The target is a GyrI-like small molecule binding domain-containing protein from Acidobacteriota.

Target sequence: MPDNLYLNLWYSDSELVETFAHAAAVMQQLPFSPQQPGIIGVAVHPISWGEATILEEHFRPGISPEEAVTIAAGLPHEDYAYVFEASWDLWSPITPQADWTLRPSLVRFIVRGDEFEDAESGTQGQLQVDFGLDSPFLYEELQLSPEVESRVRSNVQKLVDFTTKVEKNSGAKTRLLWSESEENLAQKLVSRLQRVN

Starting binder sequence: SFEERAYDLLMKIQLIFRLVRGKQYKKAKALEERYEALEAQGLTEEQLEALEAEFQEIYQAVVEGGLPTLKDAAAAHKEERNQ

Here is the predicted structure of the unmutated complex.
Amino acid sequence: MPDNLYLNLWYSDSELVETFAHAAAVMQQLPFSPQQPGIIGVAVHPISWGEATILEEHFRPGISPEEAVTIAAGLPHEDYAYVFEASWDLWSPITPQADWTLRPSLVRFIVRGDEFEDAESGTQGQLQVDFGLDSPFLYEELQLSPEVESRVRSNVQKLVDFTTKVEKNSGAKTRLLWSESEENLAQKLVSRLQRVN
Amino acid sequence: SFEERAYDLLMKIQLIFRLVRGKQYKKAKALEERYEALEAQGLTEEQLEALEAEFQEIYQAVVEGGLPTLKDAAAAHKEERNQ
């Protein structure tokens, strides 16, 4: 079962305008793919994820995090969620046993208004980073080799570097890196950072 | 190499305190701060070994105690705000 990796962030302030500023600060820490730099998508969802978007914009080339949050701030509502899309490069295999390449991988930054999905923001925090599937940081299905270990370690190091920059530069008071159905997430990620010798 | 070993430790410390909360979070964050202070003065083998040992204690406690849920993190945040 595919499972997403998330970073959820809680801030002392709760006003939407302040949350947009926090979101811009967090997005600025992402090492954007040079193929798709900046924020490449902004979407606004009313009420719940099941509702049709009221705004959906795509950018080629991408725009700055500040520009992206300015667009979202034009539609402020406590019943809305705001999704900002960007990409960063992660190592991925071209074939299961052979060559690896850096490929753009989507990262979504999600701001929830206090009333979105009947106030789920209290549990979720004001800002969530959705890294997509956790596989690039684990690759449990691949045969172990020095190259697989090195490439997956590089992806985990990139994740750690990003989350460290977010901690130092965004003002979050509480954070949680998590995956919904991965009970051994800490063990698996720590093992990817270790060298055998 | 010594430098690779020290870097690996820093990465593990920085990873672990984002996966946990409460007592182990506080210990891991304090460990990161000590790592950075010692590294600024030139990290010795003896110091690295001590930092590694402390990380292992934190890591073992995390393995044994399990990971927090979103509800755990939200509750911890609300309690801190009310202080």

All structures and binding outcomes here are computational predictions, not measurements.

Q: What do Q14K, L15A and A74Q do to the starting binder, our first baseline?

A: Computed binding goes down sharply. In binder helix 1, Leu15 nestles against the target's Val160, Leu189, Val190 and Leu193, a hydrophobic patch that alanine scarcely reaches. Lys14 gives up glutamine's hydrogen bond to target Thr164 and brings a positive charge near target Lys168. In helix 4, position 74 loses target Trp10. Any of these could contribute, and none is kept.

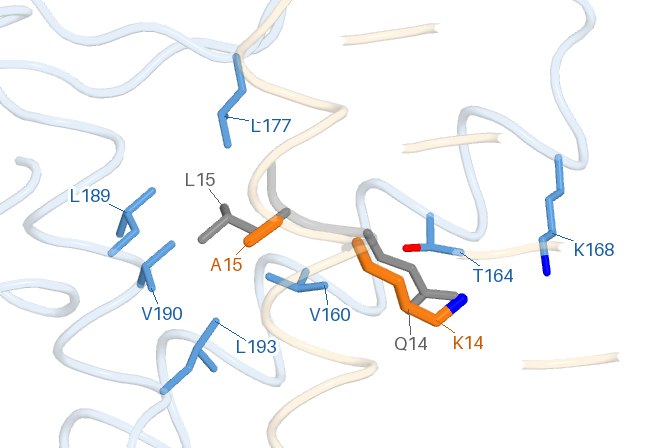
L15A and Q14K near target Val160, Thr164, Lys168 and Leu193, with old side chains gray, new ones orange and target residues blue. Each close-up shows one of several predicted models, with close polar atoms joined by dashes; the text goes by what most predictions agree on, which may be fewer bonds.

Q: How does L19Q, in helix 1, fare?

A: It is predicted to destabilize the complex greatly, so the baseline stays. Binder Leu19 rests on target Leu177, Leu185 and Ala186. Glutamine adds a hydrogen bond to the Ala186 backbone but loses Leu185, and its polar amide probably suits this nonpolar surface poorly.

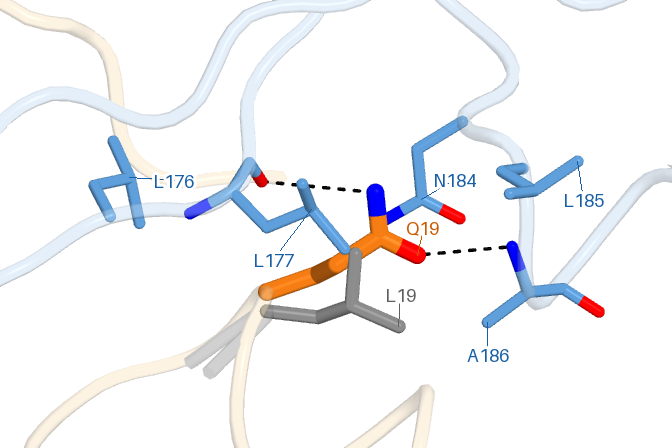
L19Q beside target Leu177, Leu185 and Ala186.

Q: What follows from E4M, near the start of helix 1?

A: Computed binding falls steeply, and the change is dropped. Binder Glu4 lies against target Arg195, whereas methionine finds no lasting partner. Binder Asp8 also stops packing against Arg195. The acidic side chains may work together to hold this arginine in place.

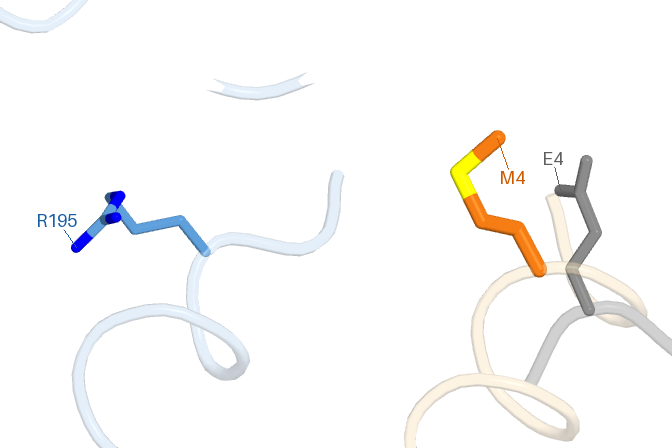
E4M and target Arg195.

Q: What is the effect of E36D, in helix 2?

A: Computed binding is essentially unchanged, and the baseline keeps Glu36. The shorter aspartate retains the negative charge but loses the salt bridge to target Lys168, which suggests that this bridge contributes little.

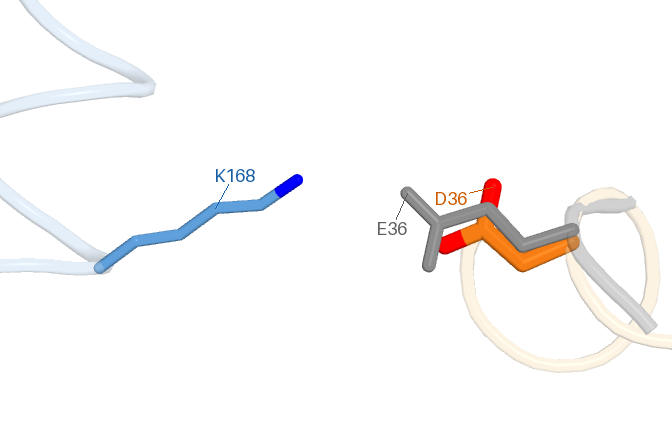
E36D and target Lys168.

Q: How does a mutant with L19Y, P68V and L70T compare?

A: It is predicted to destabilize the complex and is set aside. Binder Tyr19 hydrogen-bonds to the backbone of target Leu177 but loses Leu185, while its neighbor Arg18 loses its own backbone hydrogen bond to Leu177. In a binder loop, Val68 settles against target Leu176. In helix 4, Thr70 keeps target Trp178 but trades Asn8 and Trp10 for Thr123. The cost cannot be assigned to one change.

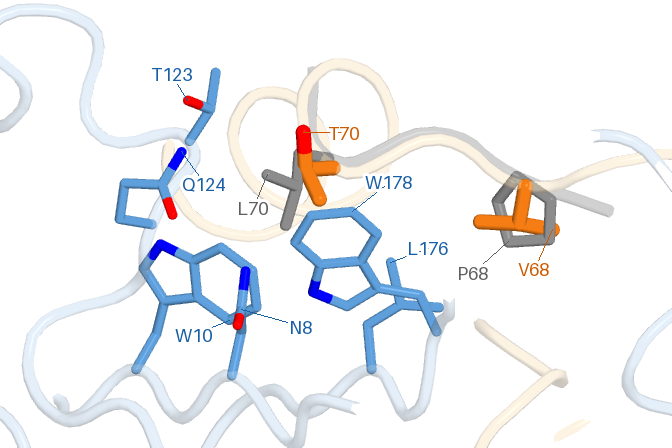
L70T and P68V with target Asn8, Trp10, Thr123, Leu176 and Trp178.

Q: What happens with L19I, Y59I and E80K?

A: Computed binding goes far down, leaving the baseline in place. Binder Ile19 touches the same target residues as leucine. In helix 3, Ile59 keeps target Val190 but loses Gln187, and in helix 4, Lys80 lies against the like-charged target Lys173. Farther away, binder Glu4 and Asp8 let go of target Arg195, and Asp8 pairs with target Arg153 instead. The contacts do not reveal which change is responsible.

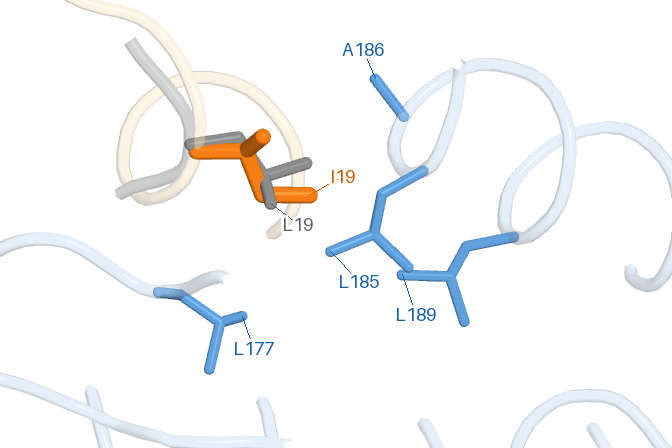
L19I among target Leu177, Leu185, Ala186 and Leu189.

Q: What does M11W do in helix 1?

A: This change is predicted to destabilize the complex strongly, so Met11 stays. The flexible methionine fits against target Gln157, Val160 and Leu193. Tryptophan meets Arg153, Val156 and Leu193, and the binder shifts, with its Glu4 and Asp8 no longer packed against target Arg195. The rigid ring is probably too bulky for the original fit.

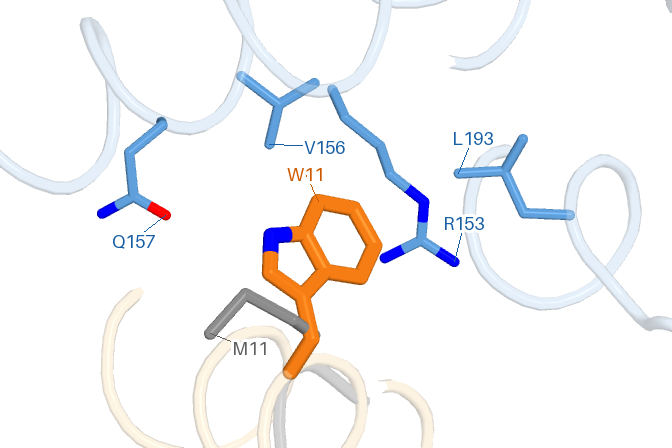
M11W with target Arg153, Val156, Gln157 and Leu193, the old binder overlaid on the new pose.

Q: How does L70M, in helix 4, compare with the baseline?

A: Predicted stability is about the same, and the change is not adopted. Like leucine, binder Met70 contacts target Asn8, Trp10 and Trp178, and it also reaches Gln124 and Leu176. However, binder Ala74 loses Trp10, and binder His77 loses its hydrogen bond to the backbone of target Tyr11. The gains and losses may cancel.

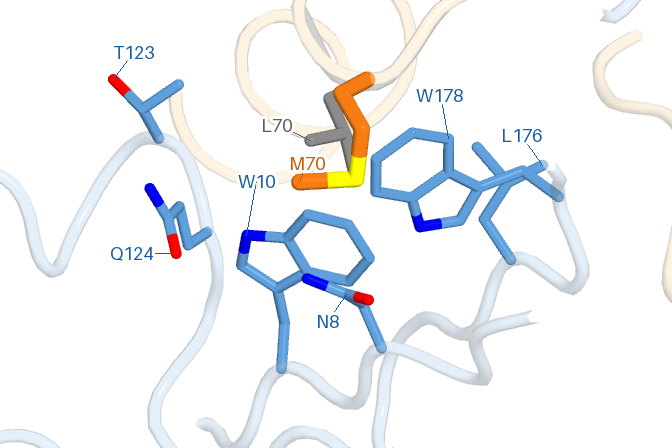
L70M with target Asn8, Trp10, Gln124, Leu176 and Trp178.

Q: What comes of combining L15E, E32D and P68V?

A: Computed binding drops heavily, and the baseline stands. The mutant cannot be placed reliably on the target, so its contacts are unknown. In the baseline, Glu32 in helix 2 has no consistent target partner, and Pro68 only grazes target Leu176. The likeliest cause, though it is not tested alone, is the charge that binder Glu15 would bring into the hydrophobic patch.

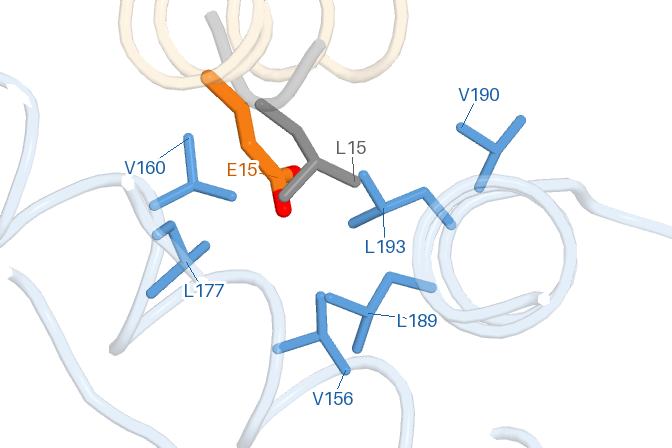
L15E overlaid on the baseline pose, near target Val160, Leu189, Val190 and Leu193.

Q: What about L15F, Y25W and E80Q?

A: Together they are predicted to destabilize the complex severely, and none is retained. Binder Phe15 gains target Leu159 and Leu177 but loses Val190 and Leu193. In helix 2, Trp25 lacks tyrosine's hydrogen bond to target Arg175, while Gln80 in helix 4 stays at the fringe of the interface. The binder's contacts with target Arg195 also disappear. Shape may matter at position 15 as well as hydrophobicity, but the accompanying changes leave that uncertain.

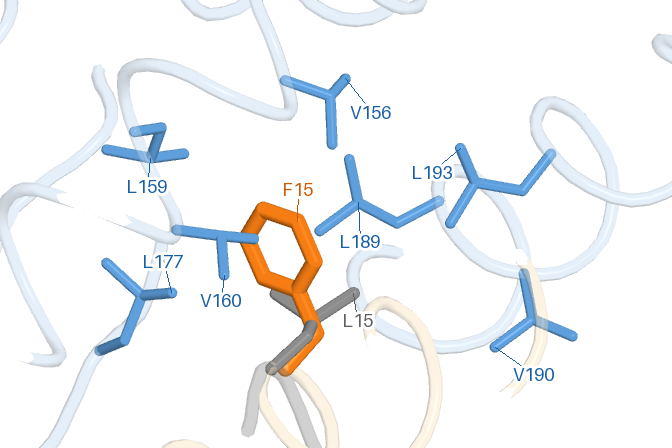
L15F among target Leu159, Val160, Leu177, Leu189, Val190 and Leu193.

Q: How does the complex respond to L19P?

A: Computed binding goes down by a wide margin, and Leu19 stays. No dependable bound arrangement emerges, so there are no new contacts to compare. Proline lacks a backbone amide hydrogen and could distort helix 1, besides removing the leucine that covers target Leu177, Leu185 and Ala186.

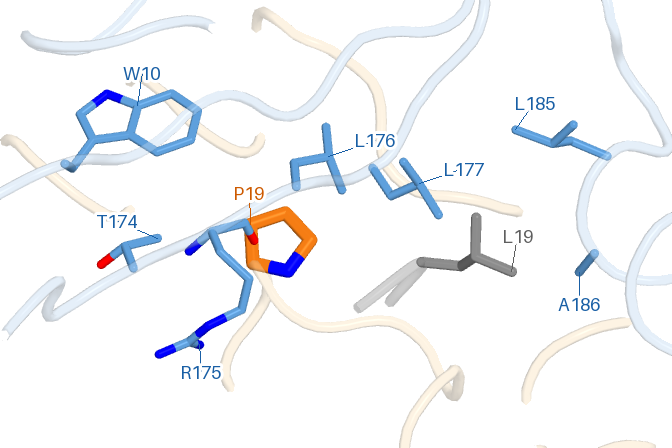
L19P overlaid on the baseline pose, near target Leu177, Leu185 and Ala186.

Q: What do Q14S, H77L and E80D do together?

A: Computed binding goes down, and the mutant is discarded. In helix 4, His77 contacts target Trp10, Tyr11, Lys173 and Thr174, hydrogen-bonding to Thr174 and the Tyr11 backbone. Leucine keeps only Trp10. Binder Ser14 loses the hydrogen bond to target Thr164, and Asp80 makes no persistent contact. Thinner packing along both helices is a plausible explanation.

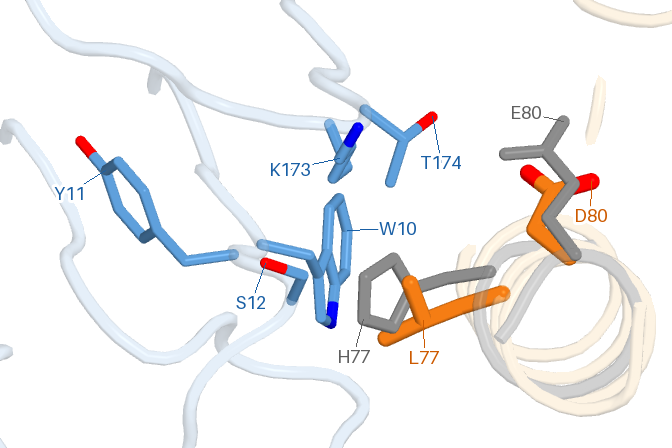
H77L and E80D near target Trp10, Tyr11, Lys173 and Thr174.

Q: What is the effect of R81L, near the end of helix 4?

A: It is predicted to stabilize the complex, and this mutant becomes the baseline. Binder Arg81 only brushes Ser12 in a target loop, whereas leucine packs against it. A compact, uncharged side chain may settle there more readily than a long, flexible one.

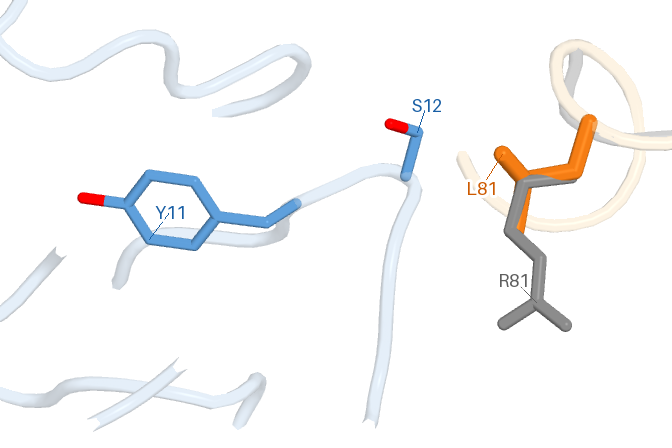
R81L beside target Tyr11 and Ser12.

Q: How do F17K, R18S and L70P fare on this baseline?

A: Computed binding goes up, and all three join R81L in the baseline. In helix 1, Phe17 hardly meets target Glu167, but Lys17 forms a salt bridge with it. Binder Ser18 gives up arginine's contacts with target Thr163, Thr164, Glu167 and Arg175, yet keeps the backbone hydrogen bond to Leu177 and packs against that residue. Binder Pro70 retains target Trp178 and exchanges Asn8 and Gln124 for Thr123 and Leu176.

Elsewhere, binder Tyr25 gains a hydrogen bond to target Glu167, binder Glu32 pairs with target Lys168, and binder Ile16 takes over from Phe55 against target Val190. The rearranged charge pairs may help, but no single change can be credited.

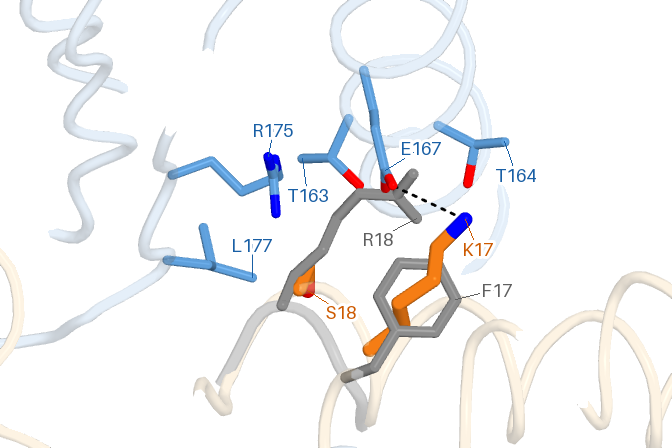
R18S and F17K with target Thr163, Thr164, Glu167, Arg175 and Leu177.

Q: What does H77F do in helix 4?

A: Computed binding holds about level, so the baseline keeps His77. Phenylalanine cannot make histidine's hydrogen bonds but preserves its packing against target Trp10, Tyr11, Lys173 and Thr174. A flat ring may matter more here than those bonds, although a new hydrogen bond from binder Lys78 to the backbone of target Ser121 could be compensating.

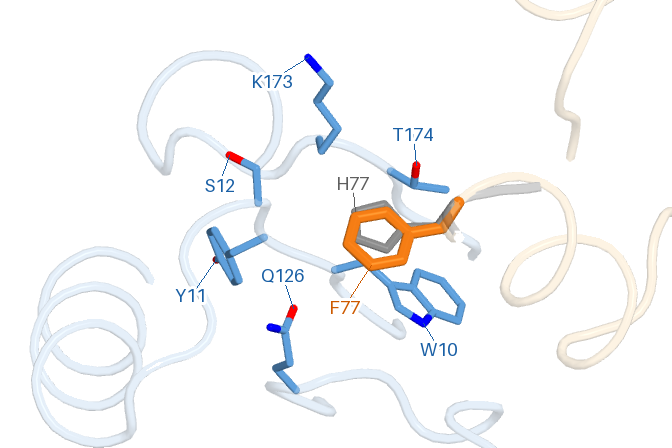
H77F among target Trp10, Tyr11, Lys173 and Thr174.

The best design overall carries F17K, R18S, L70P and R81L, and its computed binding is far above that of the start, with a confidently predicted interface.

Final binder sequence: SFEERAYDLLMKIQLIKSLVRGKQYKKAKALEERYEALEAQGLTEEQLEALEAEFQEIYQAVVEGGLPTPKDAAAAHKEELNQ

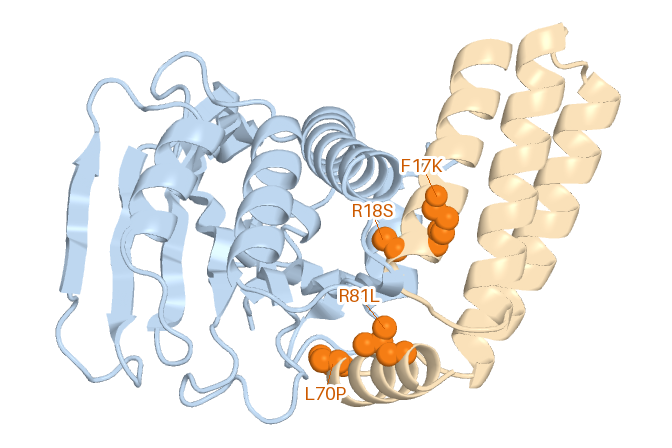
The whole final complex, with the target pale blue, the binder pale orange and side chains that differ from the start as orange spheres.

For this target, the predictions favor a binder whose helix 1 lays Met11, Leu15 and Leu19 across the hydrophobic surface around target Val160, Leu177, Leu185, Val190 and Leu193. Around that core they favor complementary charges: binder Glu4 and Asp8 by target Arg195, and binder Lys17 by target Glu167, the latter tested only together with a small Ser18 and Pro70. The salt bridge from binder Glu36 appears dispensable.

On helix 4, the predictions favor a ring, histidine or phenylalanine, at position 77 against target Trp10 and Tyr11, and leucine over arginine at position 81 against target Ser12. Binder position 70 accepts several nonpolar side chains beside target Trp178. The clearest things to avoid are tryptophan at 11, glutamine or proline at 19, and methionine in place of Glu4. Alanine, glutamate and phenylalanine at 15 also look unfavorable, though each appears only alongside other changes.